# Mutating a minibinder against a Burkholderiaceae DUF1266 protein

The starting design is a helical minibinder of 89 residues, and its target is a DUF1266 domain-containing protein from Burkholderiaceae, possibly a single domain of it. All structures and effects on binding described here are computed, not measured.

Target sequence: MSGPVYFVACKNMKKVDREAVLSDPDYDETRYVVTKSSPDCPSMTEGMEKDAMYQFDESNWYRVADRWWAYVDWVVKLSNLVGLDGDIPEQDSTVAFRDIFRYARNNYGTYGPVVSKKLADDFALWDERARTLGDEDFYYYYGMVRDMFEMAAEGGACWLQSW

Starting binder: SSEIVISFPYLAFTLVMIRHRATRRGDDDDYELAAYAIDASEELEAASGEPVVRIDPGGGDPDDQELLAQLRRIAEANGQEELAEILYQ

Structure prediction before any mutation:
């Protein structure tokens, strides 16, 4: 991955009949998301049904890094902020940003609205501490990822677009 | 074939974590090792066009042999058992 890293977030998505949509000759895949489960983050799809398709009208692309190594460096810095120092928390941990840390190793799965709301709350709680680190580049991307999960928290989803 | 294929997201996270921890404890040797491995792995991932790093130690390219040797050294020095299993398959 040598280019910019993008996630897509949508909001106000609605479950649709997957068979009917896929049979429609006017099917436009850019208006739909299908739930993808991740073995590393089994709770990340909460609020979405297994293998279900959702239609959305509103989405944004969020550039979370200039390249993948920079995104990972940002994730490790975020882990240091909460005292993990790059350790991957267990899936039953209550640590802030858990599902960002667990996702970063395999990049597979869809963040559903429930975990997105939890993450948005984490970003709100930690914002002052993130800002006072004095690392302008870190805080810039803190805001991008926060905005992404705030959008997905409004009955939406979020996923990596770049792979 | 003896080609080793590693998930790029997995390798990237592991190496960046190691570099971060080396910085925090002032371990310049591990920092330089991780920094070398990050740069070399990024070049191989970019060349593959897929989200993987491909290392062919039997292909005769000394850069591949060097990267594999350094990754093995990093994995052992930092207790990265899962990475070591991949590298010694």
């Amino acid at each position: 991955m040598s280019g910019p890293v993008y996630f897509v977030a949508c909001k106000n998505m609605k479950k649709v009949d997957r068979e009917a949509v896929l049979s429609d000759p006017d099917y436009d895949e850019t208006r739909y998301v299908v739930t993808k489960s991740s073995p590393d983050c089994p709770s990340m799809t909460e609020g979405m049904e297994k293998d279900a398709m959702y239609q959305f009208d509103e989405s944004n692309w969020y550039r979370v890094a200039d390249r993948w190594w920079a995104y990972v460096d940002w994730v490790v810095k975020l882990s240091n902020l909460v005292g993990l120092d790059g350790d991957i928390p267990e899936q039953d941990s209550t640590v802030a940003f858990r599902d960002i840390f667990r996702y970063a190793r395999n990049n597979y799965g869809t963040y559903g609205p429930v975990v997105s709301k939890k993450l948005a709350d984490d970003f709100a709680l930690w914002d002052e501490r993130a800002r006072t680190l004095g690392d302008e580049d870190f805080y810039y991307y803190y805001g991008m990822v926060r905005d992404m999960f705030e959008m997905a928290a409004e009955g939406g989803a979020c996923w990596l677009q770049s792979w | 074939s003896s080609e080793i294929v590693i998930s790029f997201p997995y390798l990237a996270f592991t190496l960046v974590m190691i570099r971060h921890r080396a910085t925090r404890r002032g371990d310049d040797d591990d920092y330089e090792l991780a920094a070398y491995a990050i740069d070399a792995s990024e070049e191989l991932e970019a060349a593959s066009g897929e989200p993987v790093v491909r290392i062919d130690p039997g292909g005769g390219d000394p850069d591949d042999q060097e990267l594999l040797a350094q990754l093995r050294r990093i994995a052992e020095a930092n207790g990265q058992e899962e990475l070591a299993e991949i590298l010694y398959q």

The binder lays helix 1 across the target. At one end, binder F8, A12 and L15 gather around the target's tryptophans W68 and W69, while P9 and Y10 meet the target stretch from R105 to N107. In the middle, binder F13 rests among target V72, V76, I88, A104 and R105, with V16 alongside. The far end is polar: binder R19, R21 and R24 form salt bridges with target D73, D87 and D85, respectively.

From helix 2, binder I38, S41 and E42 lean on target W69, and E45 reaches the target's N-terminus. Helix 4 adds a salt bridge from E82 to target R105. Each round mutates the best design so far, called the parent.

Round 1. F8M+Y10F+E42D improves predicted affinity for the target. M8 keeps the old phenylalanine's contact with target W68 but gives up M1 and W69. F10 only grazes target R105, without the backbone hydrogen bond that Y10 makes. The shorter D42 retains the salt bridge to target R67 and the contact with W69, and adds a hydrogen bond to the backbone of S2. That bond may help, but no mutation is tested alone, so none can take the credit. All three are carried forward.

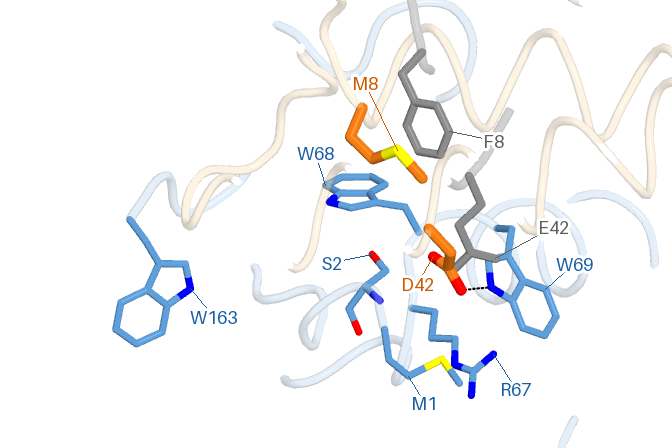
E42D and F8M near target M1, S2, R67, W68 and W69, with old side chains in gray, new ones in orange and target residues in blue. Throughout, dashed lines are the polar contacts of just the one model drawn; the text follows the consensus of the predictions, so the two can differ.

Round 2. V16L+R24Q+E45R makes predicted binding far weaker. In the parent, V16 sits against target W69, V72 and D73, R24 pairs with target D85 and D87, and E45 hydrogen-bonds to target S2. The variant cannot be placed reliably, so its contacts are unknown. Leucine may crowd the target helix, glutamine cannot form salt bridges, and arginine reverses a charge near the target's N-terminus. The parent stays.

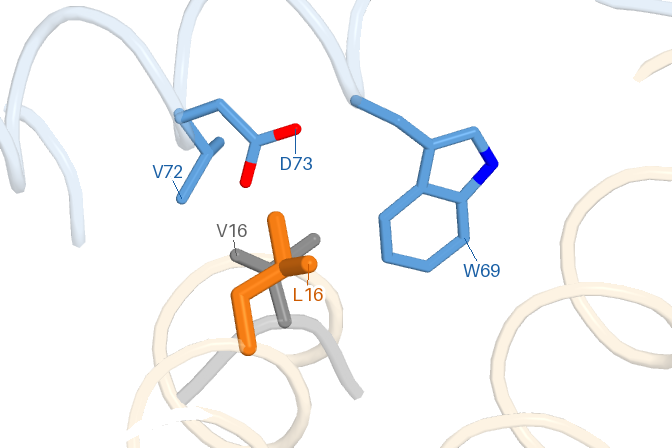
V16L beside target W69, V72 and D73.

Round 3. F13E+D42V+A46I, compared with the parent, is predicted to reduce affinity greatly. No dependable binding mode emerges. F13E puts a charge where the ring lies among target V72, I88, A104 and R105, a largely nonpolar site that probably suits a carboxylate poorly. D42V also removes the partner of target R67, and A46I adds bulk against target M1. All three are dropped.

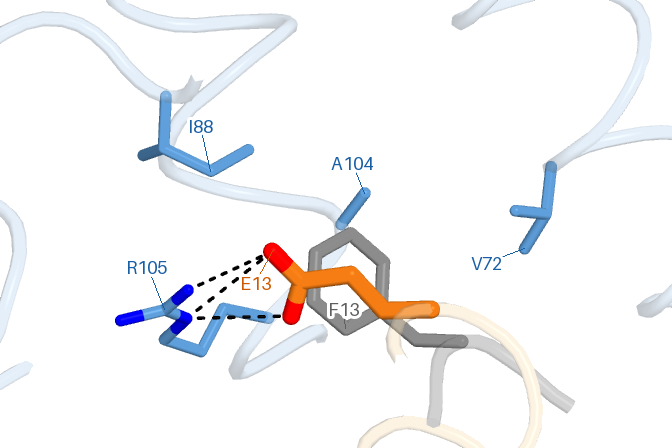
F13E among target V72, I88, A104 and R105.

Round 4. With P9R+H20Y+I38Y in place, the binder is predicted to fall far short of the parent. The parent's P9 touches target W68 and N107, H20 lies on target V76 and hydrogen-bonds to D85, and I38 meets target W69. Each replacement is larger, so crowding is plausible, although the variant's position is too uncertain to show it. The parent is kept.

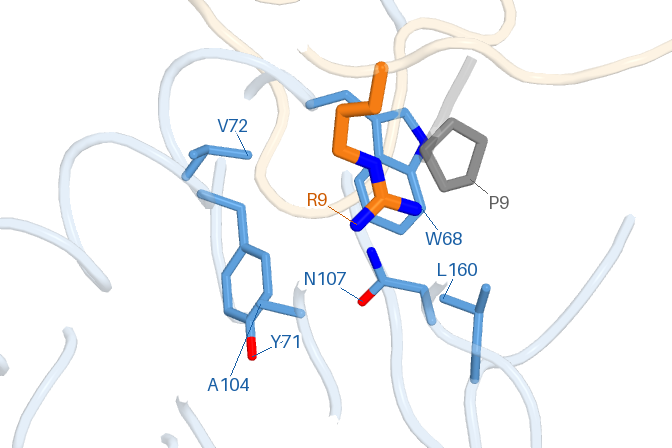
P9R, with the variant laid onto the parent's pose, near target W68, Y71, V72, A104 and N107.

Round 5. Following A12M+T23E, computed affinity increases relative to the parent. A12 reaches only target W68, whereas M12 spans both W68 and W69. The binder also shifts: F10 regains the backbone hydrogen bond with target R105, and P9 and F13 pick up target N106 and G86, while V16 leaves target W69 and H20 loosens its hold on D85. Position 23 has no lasting target contact before or after. Methionine, whose flexible, sulfur-bearing chain fits well against aromatic rings, is thus the likelier contributor, though it is not isolated. Both mutations enter the parent.

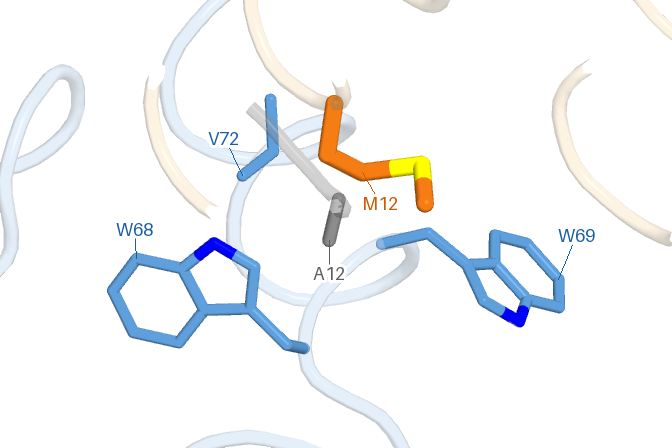
A12M next to target W68, W69 and V72.

Round 6. I38L sharply weakens predicted affinity for the target. Both side chains touch target W69 from helix 2, so the contacts do not explain the loss. Isoleucine branches closer to the backbone than leucine, and that shape may fit better against the tryptophan or within the binder. Even a swap between isomers can matter, and I38 stays.

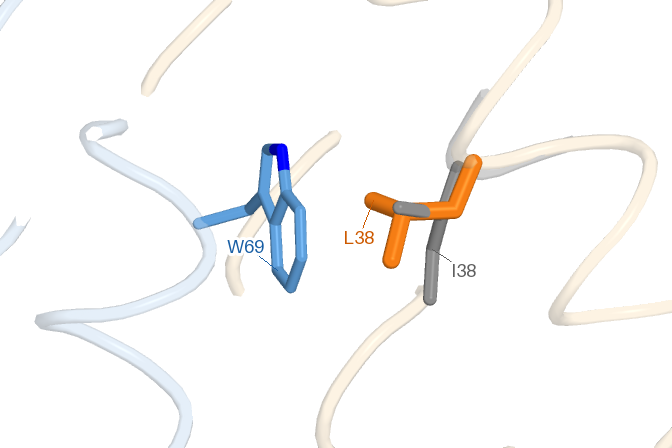
I38L beside target W69.

Round 7. M12W makes modelled binding about the same. Tryptophan touches target W68 and W69 just as methionine does. Binder D42 and E45 gain hydrogen bonds to target W69 and S2, while F13 loses target G86. The site appears to accept either large nonpolar residue, with no reward for the extra bulk. The parent keeps M12.

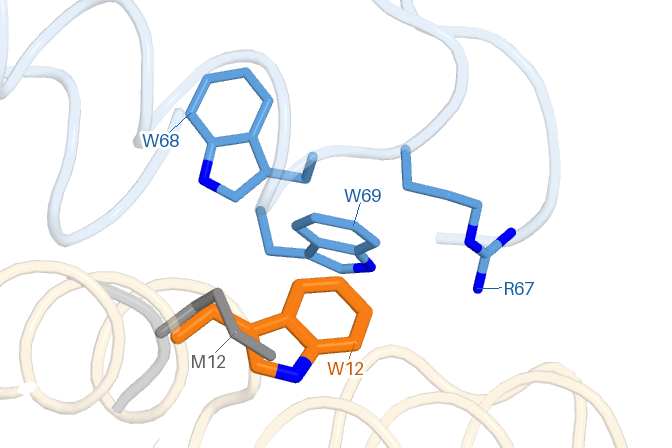
M12W near target R67, W68 and W69.

Round 8. V16T+R21E+D42P, set against the parent, is predicted to lower affinity by a wide margin. The model finds no trustworthy arrangement for the pair. Threonine brings a hydroxyl to the contact with target V72, D73 and V76. Glutamate at 21 would face the like charges of target D85 and D87, and proline at 42 removes the salt bridge to target R67 and may distort helix 2. Any of these could contribute, and none is kept.

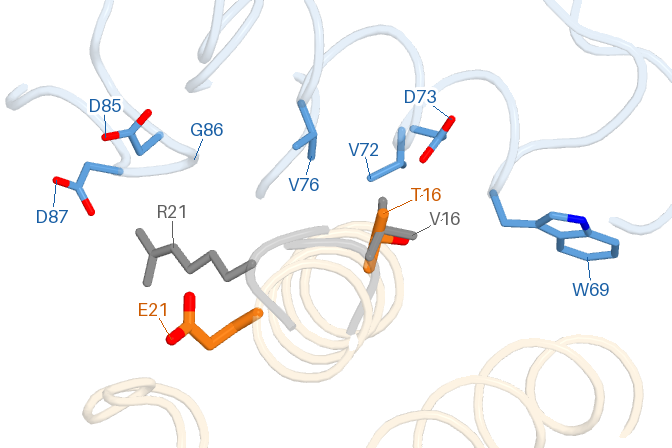
V16T and R21E with target V72, D73, V76, D85 and D87.

Round 9. With V16F+R21H+E82I in place, the binder is expected to underperform the parent badly. Its placement is again unresolved. A phenyl ring may be too large for valine's site on the target helix. Meanwhile, mostly neutral histidine is unlikely to keep the salt bridges to target D85 and D87, and isoleucine cannot keep the one to target R105. The parent is unchanged.

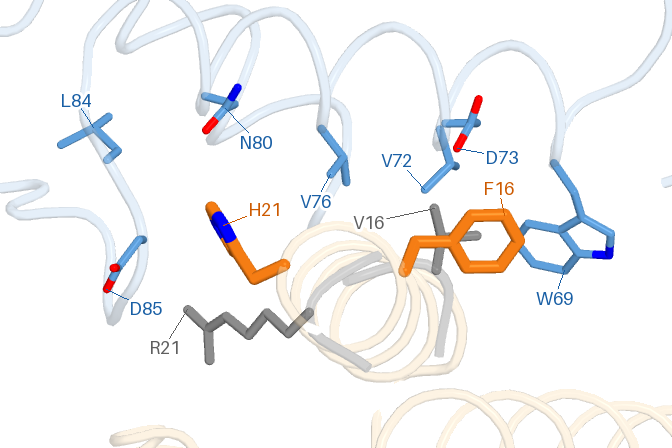
V16F and R21H with target V72, D73, V76, N80 and D85.

Round 10. After P9D, predicted affinity decreases steeply from the parent's. Proline, near the start of helix 1, nestles against target W68, N106 and N107. Aspartate hydrogen-bonds to W68 and N107 but stays closely packed only with N107. The new bonds probably fail to repay the lost nonpolar contact and the cost of taking a charge out of water. P9 stays.

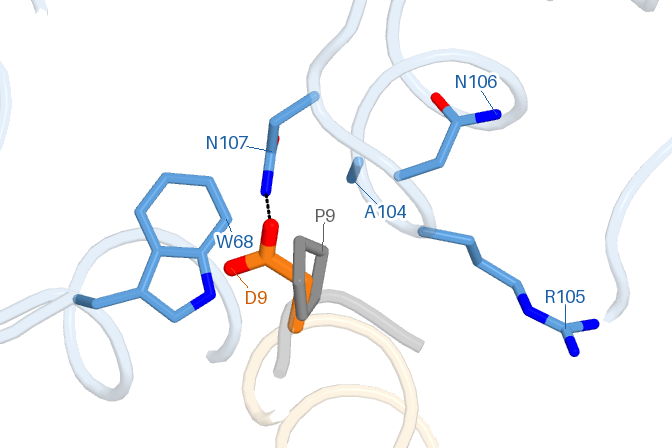
P9D among target W68, R105, N106 and N107.

Round 11. M8Y improves modelled affinity for the target. In the current parent, M8 has no consistent target contact, while tyrosine lies against target M1 and W68. Binder F13 loses its contact with target G86, but the rigid ring at position 8 presumably covers this edge of the interface better than a mobile methionine. The original phenylalanine also reaches M1 and W68, which suggests that F8M may have been a passenger in round 1. Y8 is carried forward.

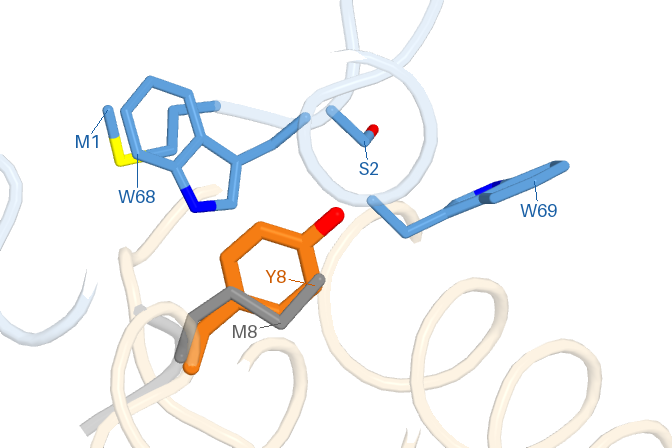
M8Y near target M1, S2, W68 and W69.

Round 12. M17Y makes computed binding weaker. Either residue rests on G86 in the target's acidic loop. With tyrosine, however, binder R21 loses its hydrogen bond and salt bridge to target D85, and Y8 loses target M1. The ring finds no new partner and may nudge the helix out of position. M17 is retained.

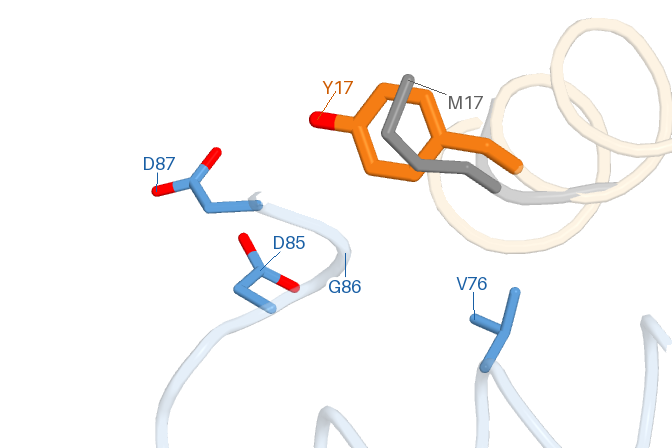
M17Y beside target V76, D85, G86 and D87.

Round 13. V16I+E45R, compared with the parent, is predicted to reduce affinity severely. I16 keeps valine's contacts and adds target W69. R45 gives up the glutamate's hydrogen bonds to the backbone of target M1 and S2 and lies against W163 instead. Nearby, binder Y8 trades target M1 for W163, M12 loses target W69, and D42 loses its salt bridge to R67. This end of the interface seems disturbed, but either mutation could be responsible. Both are discarded.

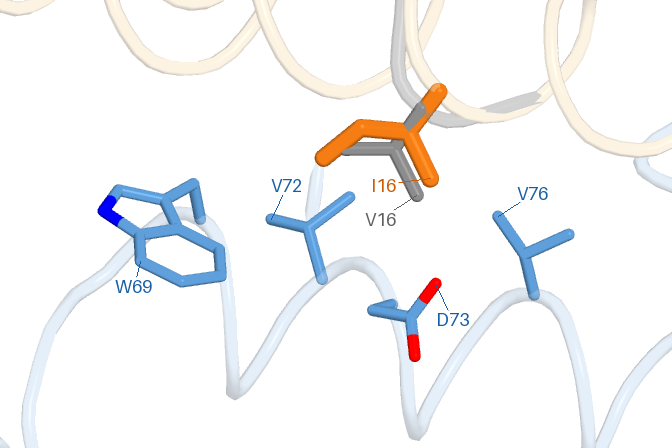
V16I against target W69, V72, D73 and V76.

Round 14. With F10P+F13Y+R21P in place, the binder trails far behind the parent in predicted binding. No reliable complex is obtained. Proline lacks a backbone NH, and these two could deform helix 1 where F10 bonds to target R105 and R21 meets target D85 and D87. Tyrosine also brings a hydroxyl into the largely nonpolar site of F13. The parent stands.

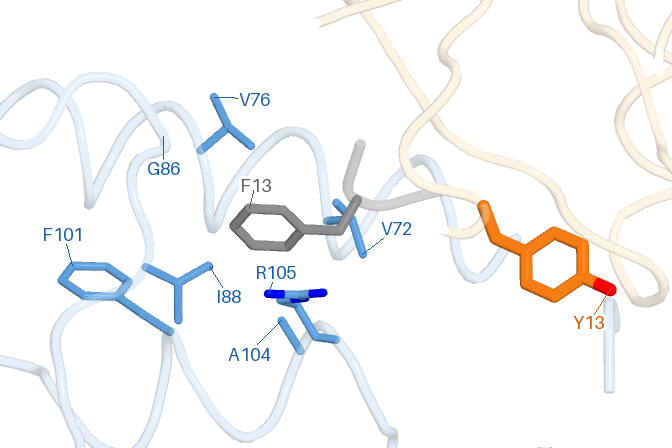
F13Y, with the variant laid onto the parent's pose, among target V72, V76, I88, F101, A104 and R105.

Round 15. Following R21A, predicted affinity is roughly maintained. Alanine gives up all the arginine's steady contacts, including salt bridges to target D85 and D87. Binder H20 and R24 gain hydrogen bonds to the backbone of D85, which may compensate. At the other end of the helix, P9 exchanges target N106 for a hydrogen bond to W68, and F10 loses target R105. R21 therefore looks dispensable, and the loss of its salt bridges alone is unlikely to explain rounds 8, 9 and 14. With no gain from alanine, the parent keeps R21.

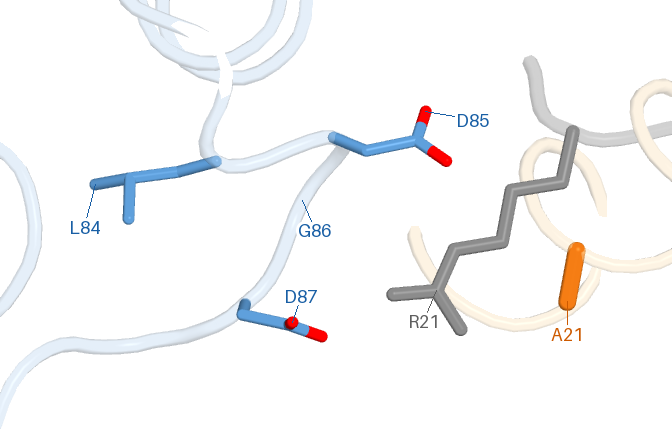
R21A beside target L84, D85, G86 and D87.

Round 16. Y8W+I38L greatly weakens computed affinity for the target. W8 still touches target M1 and W68, and L38 still touches target W69, although binder M12 loses W69. Since I38L alone causes a large predicted loss in round 6, it is the likelier cause, and tryptophan at position 8 cannot be judged. Neither is kept.

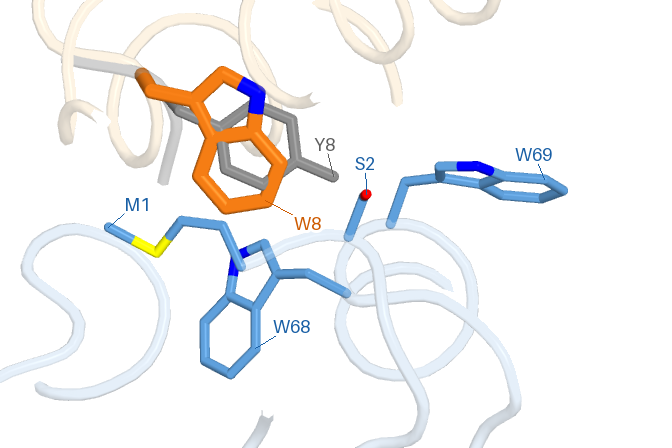
Y8W near target M1, S2, W68 and W69.

Round 17. V16P makes predicted binding much weaker. Valine covers target V72, D73 and V76, whereas proline touches W69 and V72. Distant contacts go too: binder F10 no longer rests on target R105, D42 leaves target W69, and E82 loses its salt bridge to R105. Such scattered losses suggest that a proline in the middle of helix 1 changes how the whole binder sits. V16 stays.

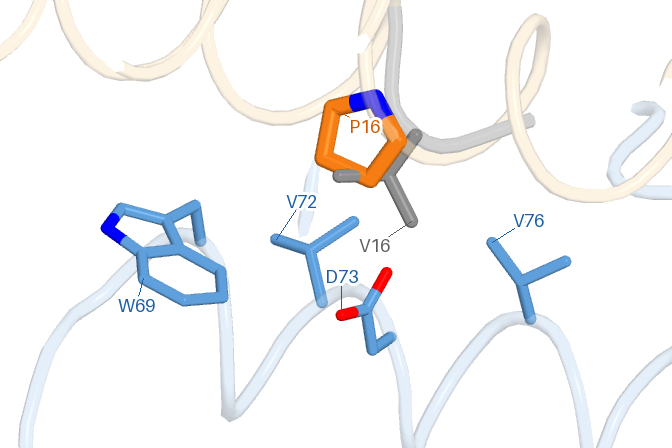
V16P against target W69, V72, D73 and V76.

The best design is the one made in round 11, which is predicted to bind far better than the start. Relative to the starting sequence, it carries F8Y+Y10F+A12M+T23E+E42D.

Final binder: SSEIVISYPFLMFTLVMIRHRAERRGDDDDYELAAYAIDASDELEAASGEPVVRIDPGGGDPDDQELLAQLRRIAEANGQEELAEILYQ

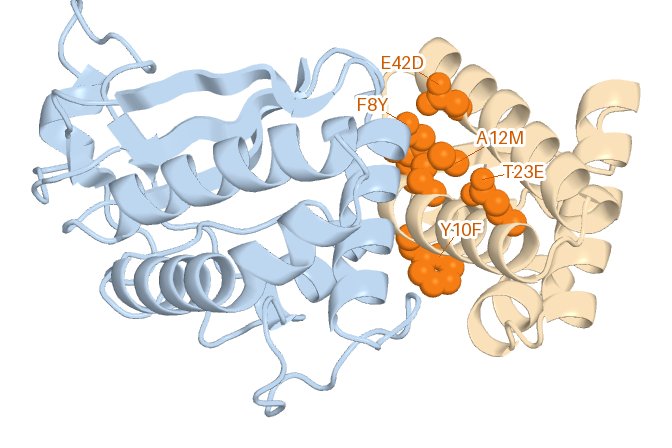
The final complex, with the target in pale blue, the binder in pale orange and the side chains that differ from the start as orange spheres.

Against this target, the predictions favor a binder that surrounds target W68 and W69 with well-fitted, largely nonpolar side chains. That means tyrosine over methionine at binder position 8, proline over aspartate at 9, methionine or tryptophan at 12, and isoleucine over leucine at 38. In the middle of helix 1, they favor keeping F13 and V16 against target V72 and V76, and methionine over tyrosine at 17. Every variant altered at 13 or 16 is predicted to bind far worse, though only V16P is tested alone.

Around this core, the favored design sets acidic residues at 42, 45 and 82 against the target's R67, N-terminus and R105, and arginines at 19 and 24 against target D73 and D85. The individual worth of these pairs is untested, and the one arginine replaced alone, R21, can become alanine at little predicted cost. The predictions argue against new prolines within the contacting helices and, less certainly, against charge or extra bulk at 13 and 16 and charge reversals at the rim.